# Building a nanobody against Rpo4

A histidine sits in the middle of a short strand on the target, Rpo4, a DNA-directed RNA polymerase subunit from unclassified Candidatus Bathyarchaeota. That strand and the neighbouring helices formed the site for a nanobody.

Target sequence: MQGDPLPYKVINSHPISNPEAKKILSSIGEENLDQFQKRTLDYTTKFSKVDAETAEKLIKELTTKFELTEVEAIEIVNCMPKTVEELRTFFAGGRRIIEMEKLNAIIDLLNAHSS

Starting nanobody: QVQLQESGGGLVQAGGSLRLSCAASGYTLFIILTGWYRQAPGKEREFVAAISGGGGTNYADSVKGRFTISRDNAKNTVYLQMNSLKPEDTAVYYCAALGLGGQFTLYWGQGTQVTVSS

Computed backbone of the complex, before any changes:
């Protein structure tokens, strides 16, 4: 491999939400999954609160409009918290202080996309 | 750290064949499935084929019957045999793996160019 390497060559990965993982596993076909993968599909099916398209939209807005990290946005969308108190736990376990106005706006966003 | 390295791309005439390889290095113990995606200029990345740990395979309709995905567990390598290539198969082909850890993680290779001339 030629050229100057970046300090951390593991750049080509990113976390994804439970709904997104469900979509990937479903696209393979359940009959083509091994036993561990079937349990994984069952998990993502049971604990997805929104569909993949909605999750993707919410994560984009949380990371851009609300400037959350990708990890924070994913965890929030996997849970779909309903109260400010629940939402606070996603910010460094509650150690990162977020203004109440911002927290309320995030909850309003999530409620608008709940199904 | 999981790393995926593609090889085998190149220029080929329509009707020809290429075999792509995706070698995994690092820790692969938590990889749920491995697959191939492709991206043509101006288009979104699209699914091509995937293989599970149990050997089950799935293919996009556009490649079914022409492409075959396989695995060599001893080499930690997944192959995509591409036969009867068409100009519309021209794209950058990416190896991808879905891993399980504290969160689901999607790993990508750097991509390998496949160009099919008419």
């Amino acid at each position: 491999m030629q050229g100057d390497p970046l300090p951390y060559k593991v750049i080509n990965s990113h976390p994804i939400s439970n709904p997104e993982a469900k979509k990937i596993l479903s696209s393979i076909g359940e009959e083509n999954l091994d036993q561990f993968q079937k349990r994984t599909l069952d998990y993502t099916t049971k604990f997805s609160k929104v569909d993949a398209e909605t999750a993707e939209k919410l994560i984009k807005e949380l990371t851009t409009k609300f400037e959350l990290t990708e990890v924070e946005a994913i965890e929030i969308v996997n849970c779909m918290p309903k109260t400010v108190e629940e939402l606070r736990t996603f910010f460094a376990g509650g150690r990162r202080i977020i203004e109440m106005e911002k927290l309320n706006a995030i909850i309003d966003l999530l409620n608008a996309h709940s199904s | 750290q999981v790393q995926l390295q593609e090889s085998g791309g190149g220029l080929v005439q329509a009707g020809g064949s290429l075999r792509l390889s995706c070698a995994a290095s690092g820790y692969t113990l938590f990889i749920i499935l491995t697959g191939w995606y492709r991206q043509a200029p101006g288009k979104e990345r699209e699914f091509v084929a995937a293989i599970s740990g149990g050997g089950g395979t799935n293919y996009a309709d556009s490649v079914k019957g022409r492409f075959t995905i396989s695995r060599d567990n001893a080499k930690n390598t997944v192959y995509l045999q591409m036969n009867s290539l068409k100009p519309e198969d021209t794209a950058v082909y990416y190896c991808a793996a879905l891993g399980l850890g504290g969160q689901f993680t999607l790993y990508w290779g750097q991509g390998t160019q496949v160009t099919v001339s008419s």

All structures were predicted and all binding outcomes inferred from them, with nothing measured. Numbering runs sequentially along each chain, not by an antibody scheme. Every edit was made to the binder, and each trial was compared with the best design so far, the template.

At the start, the binder's CDR3 and adjoining framework formed backbone hydrogen bonds with target N12, H14 and I16, while CDR1 and CDR2 lay near target I28 and Q37.

## The helical face and the strand beside it

Trial 1 was L33→A + N58→D. Binder L33 in CDR1 grazed target I24, L25, I28 and Q37, and N58 in CDR2 rested on I28. The variant was predicted to be a far weaker binder. It could not be placed reliably on the target; lost hydrophobic bulk or a new charge beside I28 may have been responsible.

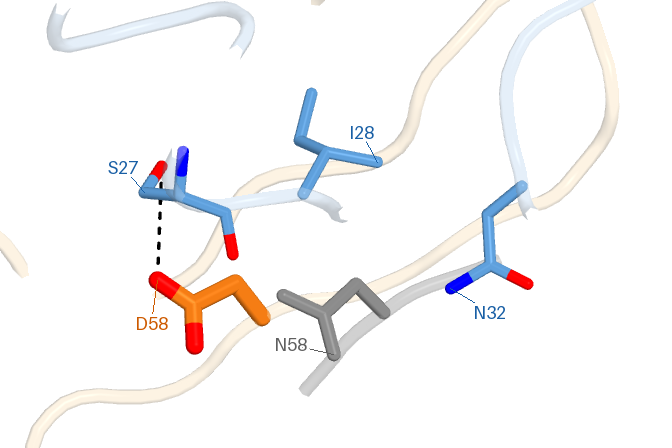
N58→D near target S27, I28 and N32, with the old side chain gray, the new one orange and target residues blue. In every panel, a dashed line is a polar contact in that particular model; the text follows the consensus of the predictions, so the two can differ.

Trial 2 was F104→N + Y107→F, both in CDR3. F104 bonded backbone to backbone with target I16 and pressed against I16, A21, T40 and T44, while Y107 lay on S13. Predicted binding came out far weaker, again without a dependable pose. Replacing a well-surrounded ring with a small polar group seemed the likelier cause, though the edits were not separated.

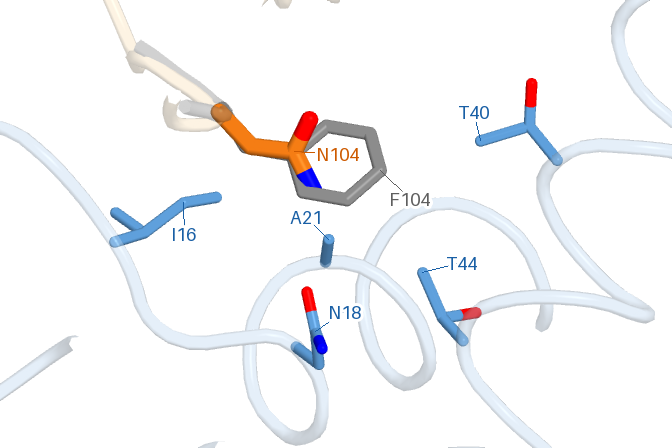
F104→N among target I16, N18, A21, T40 and T44.

Trial 3 was L33→F + L106→S. Binder L33 met the helices only lightly, and L106 in CDR3 lay against target H14 and shared a backbone hydrogen bond with it. These edits left modelled binding about intact. F33 packed on target I24, L25 and I28, S106 kept the backbone bond and touched I16, and binder Y37 bonded to target S27. Gains and losses may have cancelled.

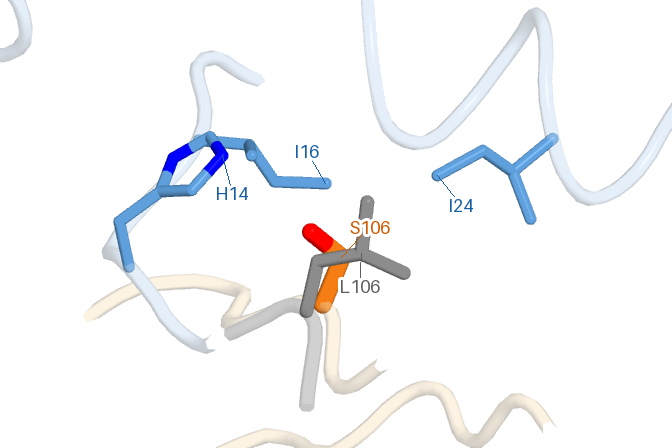
L106→S beside target H14, I16 and I24.

Trial 4 was T105→W, at a CDR3 residue that brushed target S13, H14 and P15. It was predicted to leave binding essentially unchanged. The indole settled on H14 and P15, but this extra contact brought no evident gain, and the starting design remained the template.

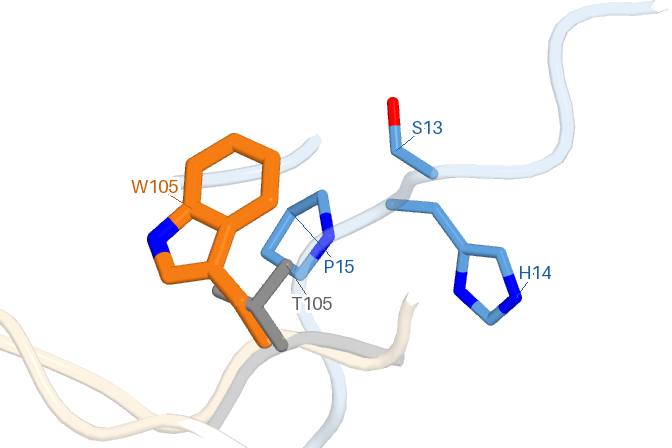
T105→W beside target S13, H14 and P15.

Trial 5 was N58→T + F104→L. N58 touched target I28, and F104 sat among I16, A21, T40 and T44. The target was engaged worse in the model. T58 contacted target I28 and N32, while L104 kept its backbone bond but lost the ring's packing. Leucine was probably too small to fill that space.

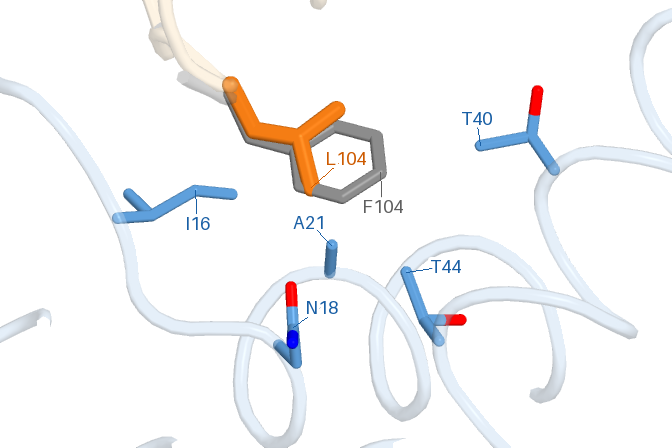
F104→L among target I16, N18, A21, T40 and T44.

Trial 6 was S52→F + G54→Y in CDR2, where S52 lay against target Q37 and G54 skimmed D34. The variant was a weaker binder by prediction. F52 contacted target I28 in place of Q37, and Y54 leaned on D34. The rings may have been too bulky for this polar patch.

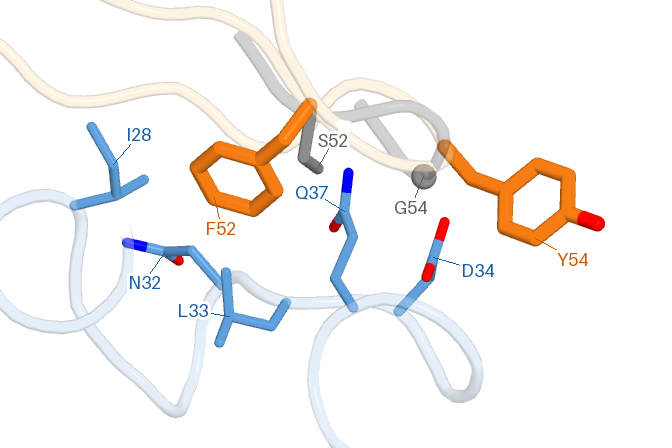
S52→F and G54→Y near target I28, N32, L33, D34 and Q37.

Trial 7 was L106→Y, replacing the leucine on target H14. Computed binding came out weaker. Tyrosine kept the H14 contacts and reached target I24, but binder F47 lost its contact with I28. The larger ring may have nudged the nanobody away from that helix.

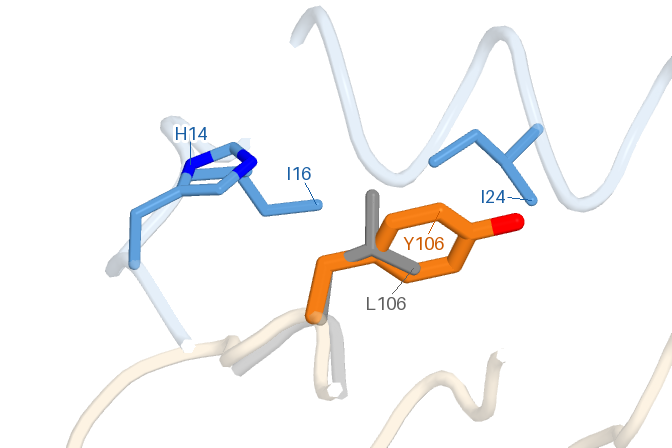
L106→Y beside target H14, I16 and I24.

Trial 8 was I32→S + L106→H. Binder I32 in CDR1 made a backbone hydrogen bond to target Q37, and L106 rested on H14. The pair lowered predicted binding. S32 lost the Q37 bond, while H106 kept its backbone bond but shifted its side chain onto target I24. Binder L98, L100 and Q103 gained contacts with target I24, T40 and I16 respectively, apparently too little to compensate.

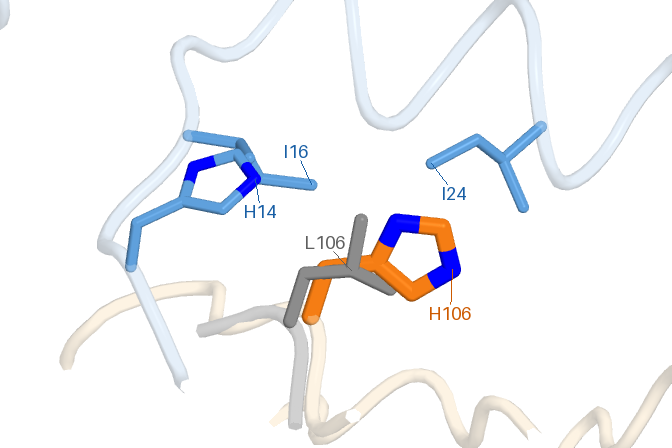
L106→H beside target H14, I16 and I24.

## CDR2 and the CDR3 contacts

Trial 9 was T57→H, at a CDR2 residue in faint contact with target N32. It was predicted to strengthen binding and became the template. H57 made a backbone hydrogen bond to N32, although binder F47 lost contact with target I28. Because the bond used the backbone, histidine may have acted indirectly, through the position of the loop.

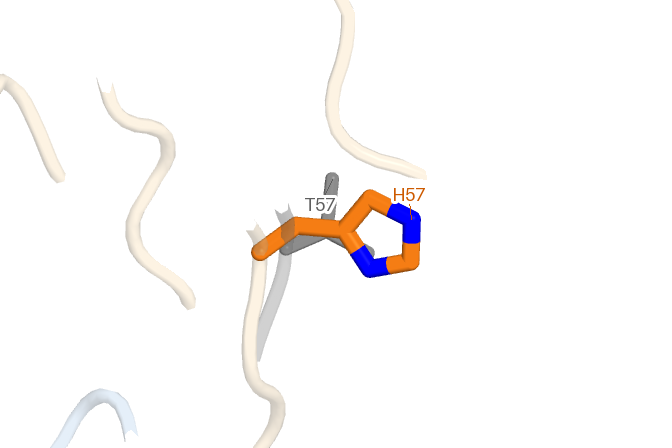
T57→H, with no target residue close enough to be drawn.

Trial 10 was S52→T + T105→W. In this template S52 only skirted target N32, D34 and Q37, and T105 brushed S13, H14 and P15. The modelled target was engaged better, and both edits were carried forward. T52 packed on Q37 and W105 covered S13, H14 and P15, though binder G54 lost a bond to target D34 and binder L98 left I16. Tryptophan alone had been neutral earlier, which hinted at a role for threonine's extra methyl group.

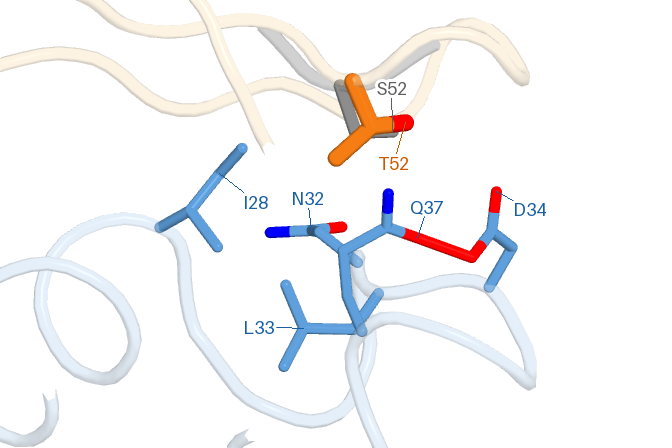
S52→T near target I28, N32, L33, D34 and Q37.

Trial 11 was H57→M + W105→Q, replacing the residue bonded to target N32 and the ring over S13, H14 and P15. The variant was predicted to be a far weaker binder. M57 lost the bond, Q105 kept only P15, and binder W108 lost a hydrogen bond to target H14. Loosening both regions together probably explained the size of the drop.

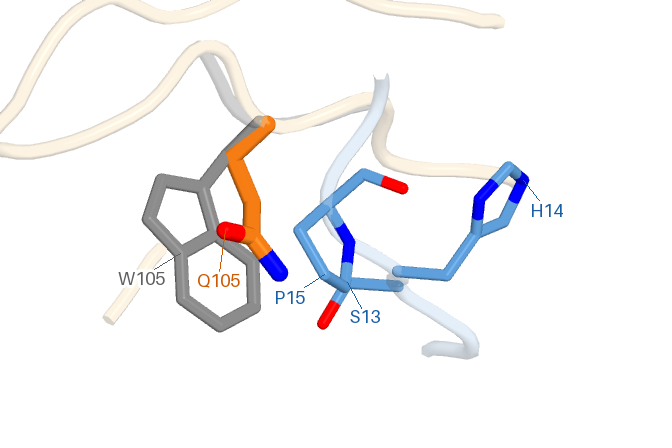
W105→Q beside target S13, H14 and P15.

Trial 12 was A50→Y + L106→F. A50 in CDR2 touched target I28, and L106 now packed on H14, I16 and I24. Predicted binding came out weaker. Y50 still met I28, but F106 lost I16, and the bond from binder W108 to H14 disappeared. As with tyrosine and histidine, a ring at 106 may have crowded the strand.

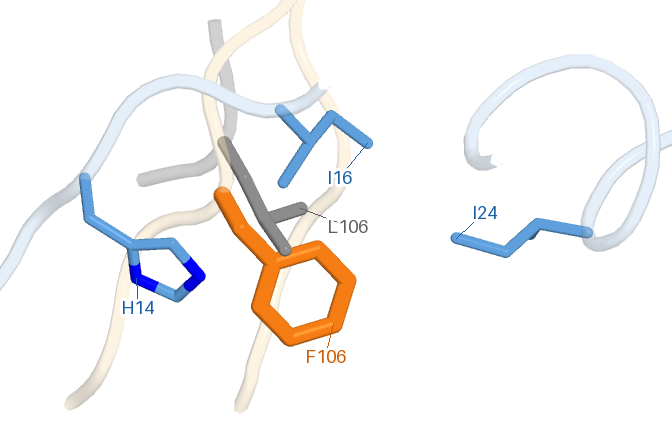
L106→F beside target H14, I16 and I24.

Trial 13 was A50→S + F104→L. A50 lay on target I28, and F104 now contacted Y43 as well as I16, A21, T40 and T44. These edits sharply lowered computed binding. S50 hardly reached I28, and L104 kept only its backbone bond. Binder L98 regained target I16, but binder L33 lost target I24 and L25, and H57 lost its bond. Underfilling the space around 104 may have unsettled the wider interface.

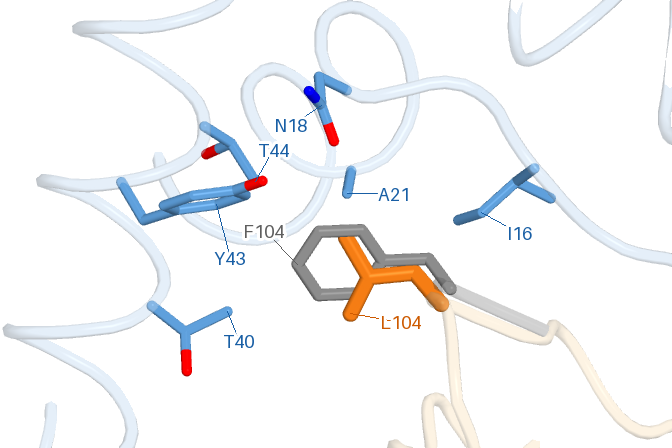
F104→L among target I16, N18, A21, T40, Y43 and T44.

Trial 14 was H57→T, restoring the original residue where histidine bonded to target N32. It was predicted to weaken binding. Threonine made the same backbone bond, so that bond alone could not explain histidine's advantage. Binder F104 gained target N18, but binder L33 and A50 lost target L25 and I28 respectively, again suggesting an indirect effect.

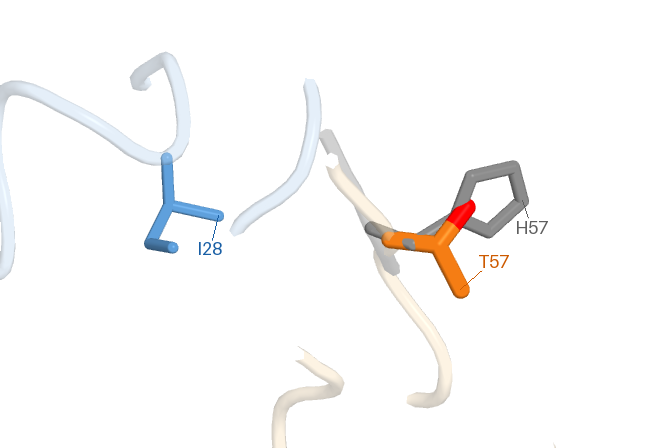
H57→T with target I28.

Trial 15 was G54→K, at the glycine skimming target D34. In the prediction, the target was engaged about as well as by the template, which was kept. Lysine lay against D34, while binder L33 lost target I24. Opposite charges on an exposed surface often yield little, which may have applied here.

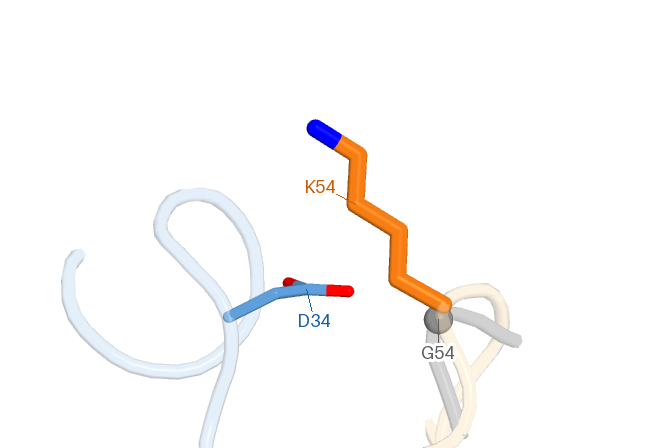
G54→K beside target D34.

## The surfaces around target P15 and Q37

Trial 16 was G53→P + Q103→I. G53 in CDR2 had no consistent contact, and Q103 in CDR3 rested on target P15. The variant was predicted to be a stronger binder and became the template. P53 grazed target D34 and Q37, I103 spanned P15 and V71, and W105 also reached V71. Binder G54 regained its D34 bond and L98 its I16 contact, while A50, W105 and L106 lost target I28, S13 and I24 respectively. Isoleucine plausibly suited the nonpolar patch and proline may have stiffened CDR2, but neither was tested alone.

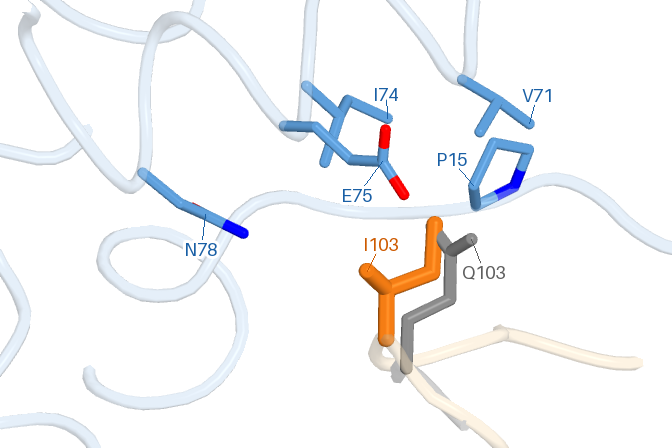
Q103→I near target P15, V71, I74, E75 and N78.

Trial 17 was G55→R + W105→N. G55 in CDR2 had no lasting contact, whereas W105 covered target H14, P15 and V71. Modelled binding came out far weaker. R55 just reached target N32, N105 kept only P15, and binder W108 again lost its bond to H14. The indole may have come to support this region, though arginine could also have contributed.

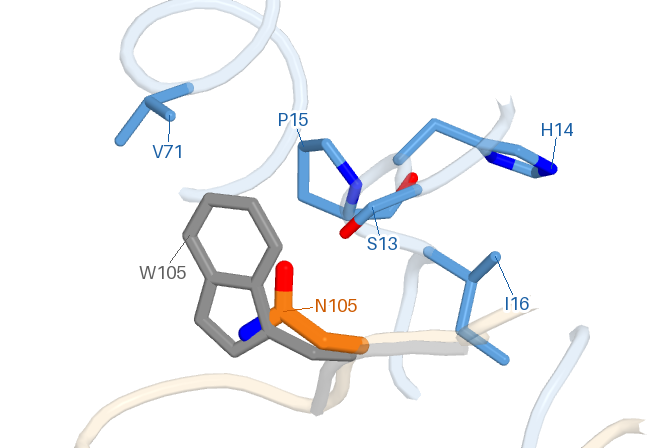
W105→N near target S13, H14, P15, I16 and V71.

Trial 18 was I32→L + L33→V in CDR1. Binder I32 touched and bonded to target Q37, and binder L33 lay on I28. The pair left predicted binding about intact and was not adopted. These contacts survived, L32 added target F36, and binder L106 regained I24, while T52 lost Q37. Similar aliphatic side chains appeared interchangeable here.

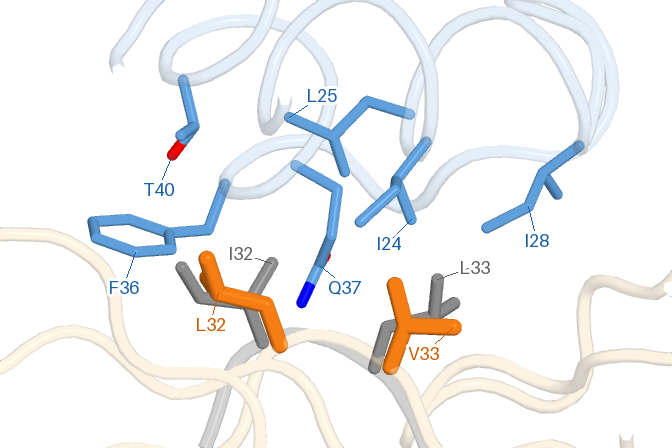
I32→L and L33→V near target I24, L25, I28, F36, Q37 and T40.

Trial 19 was T52→S, at the threonine against target Q37. It was predicted to weaken binding. Serine only brushed D34 and Q37, so this lone edit supported the inference that threonine's methyl group supplied useful packing.

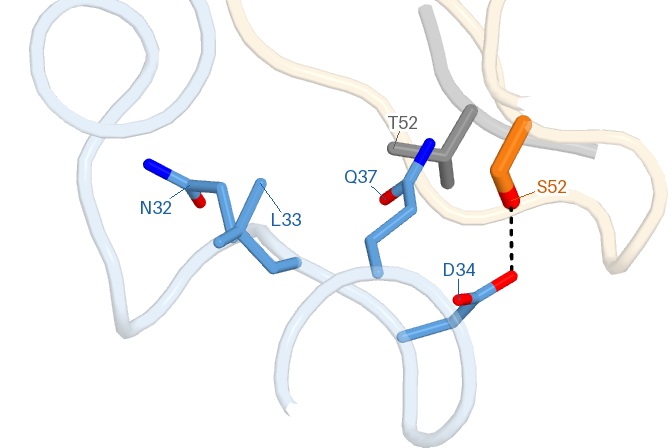
T52→S near target N32, L33, D34 and Q37.

## What the target wants

The best design came from trial 16 and carried S52→T + G53→P + T57→H + Q103→I + T105→W. It was predicted to bind far better than the start, with a confidently modelled interface.

Final nanobody: QVQLQESGGGLVQAGGSLRLSCAASGYTLFIILTGWYRQAPGKEREFVAAITPGGGHNYADSVKGRFTISRDNAKNTVYLQMNSLKPEDTAVYYCAALGLGGIFWLYWGQGTQVTVSS

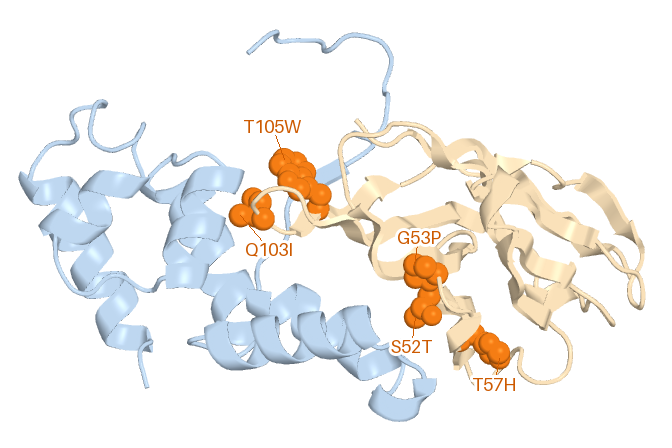
The final complex, with the target pale blue, the binder pale orange and side chains that differ from the start as orange spheres.

The predictions favored a binder whose backbone paired with the target's strand edge, through F104, L106 and W108 bonding to target I16, H14 and N12. They favored phenylalanine at 104, among target I16, A21, T40, Y43 and T44, and isoleucine at 103 with tryptophan at 105 over target P15 and V71.

On the other side of the site, they favored aliphatic residues at binder 32 and 33, facing target Q37 and I28, and threonine at 52 against Q37. Histidine was preferred at 57, although it had no steady contact in the final model. Proline at 53 accompanied a gain, and N58 was retained, bonded to the backbone of target I28.

Serine at 52, threonine at 57 and tyrosine at 106 each lowered predicted binding alone. Smaller residues at 104, amides at 105, other rings at 106 and bulky aromatics in CDR2 also looked best avoided, though they were tested only in pairs of edits.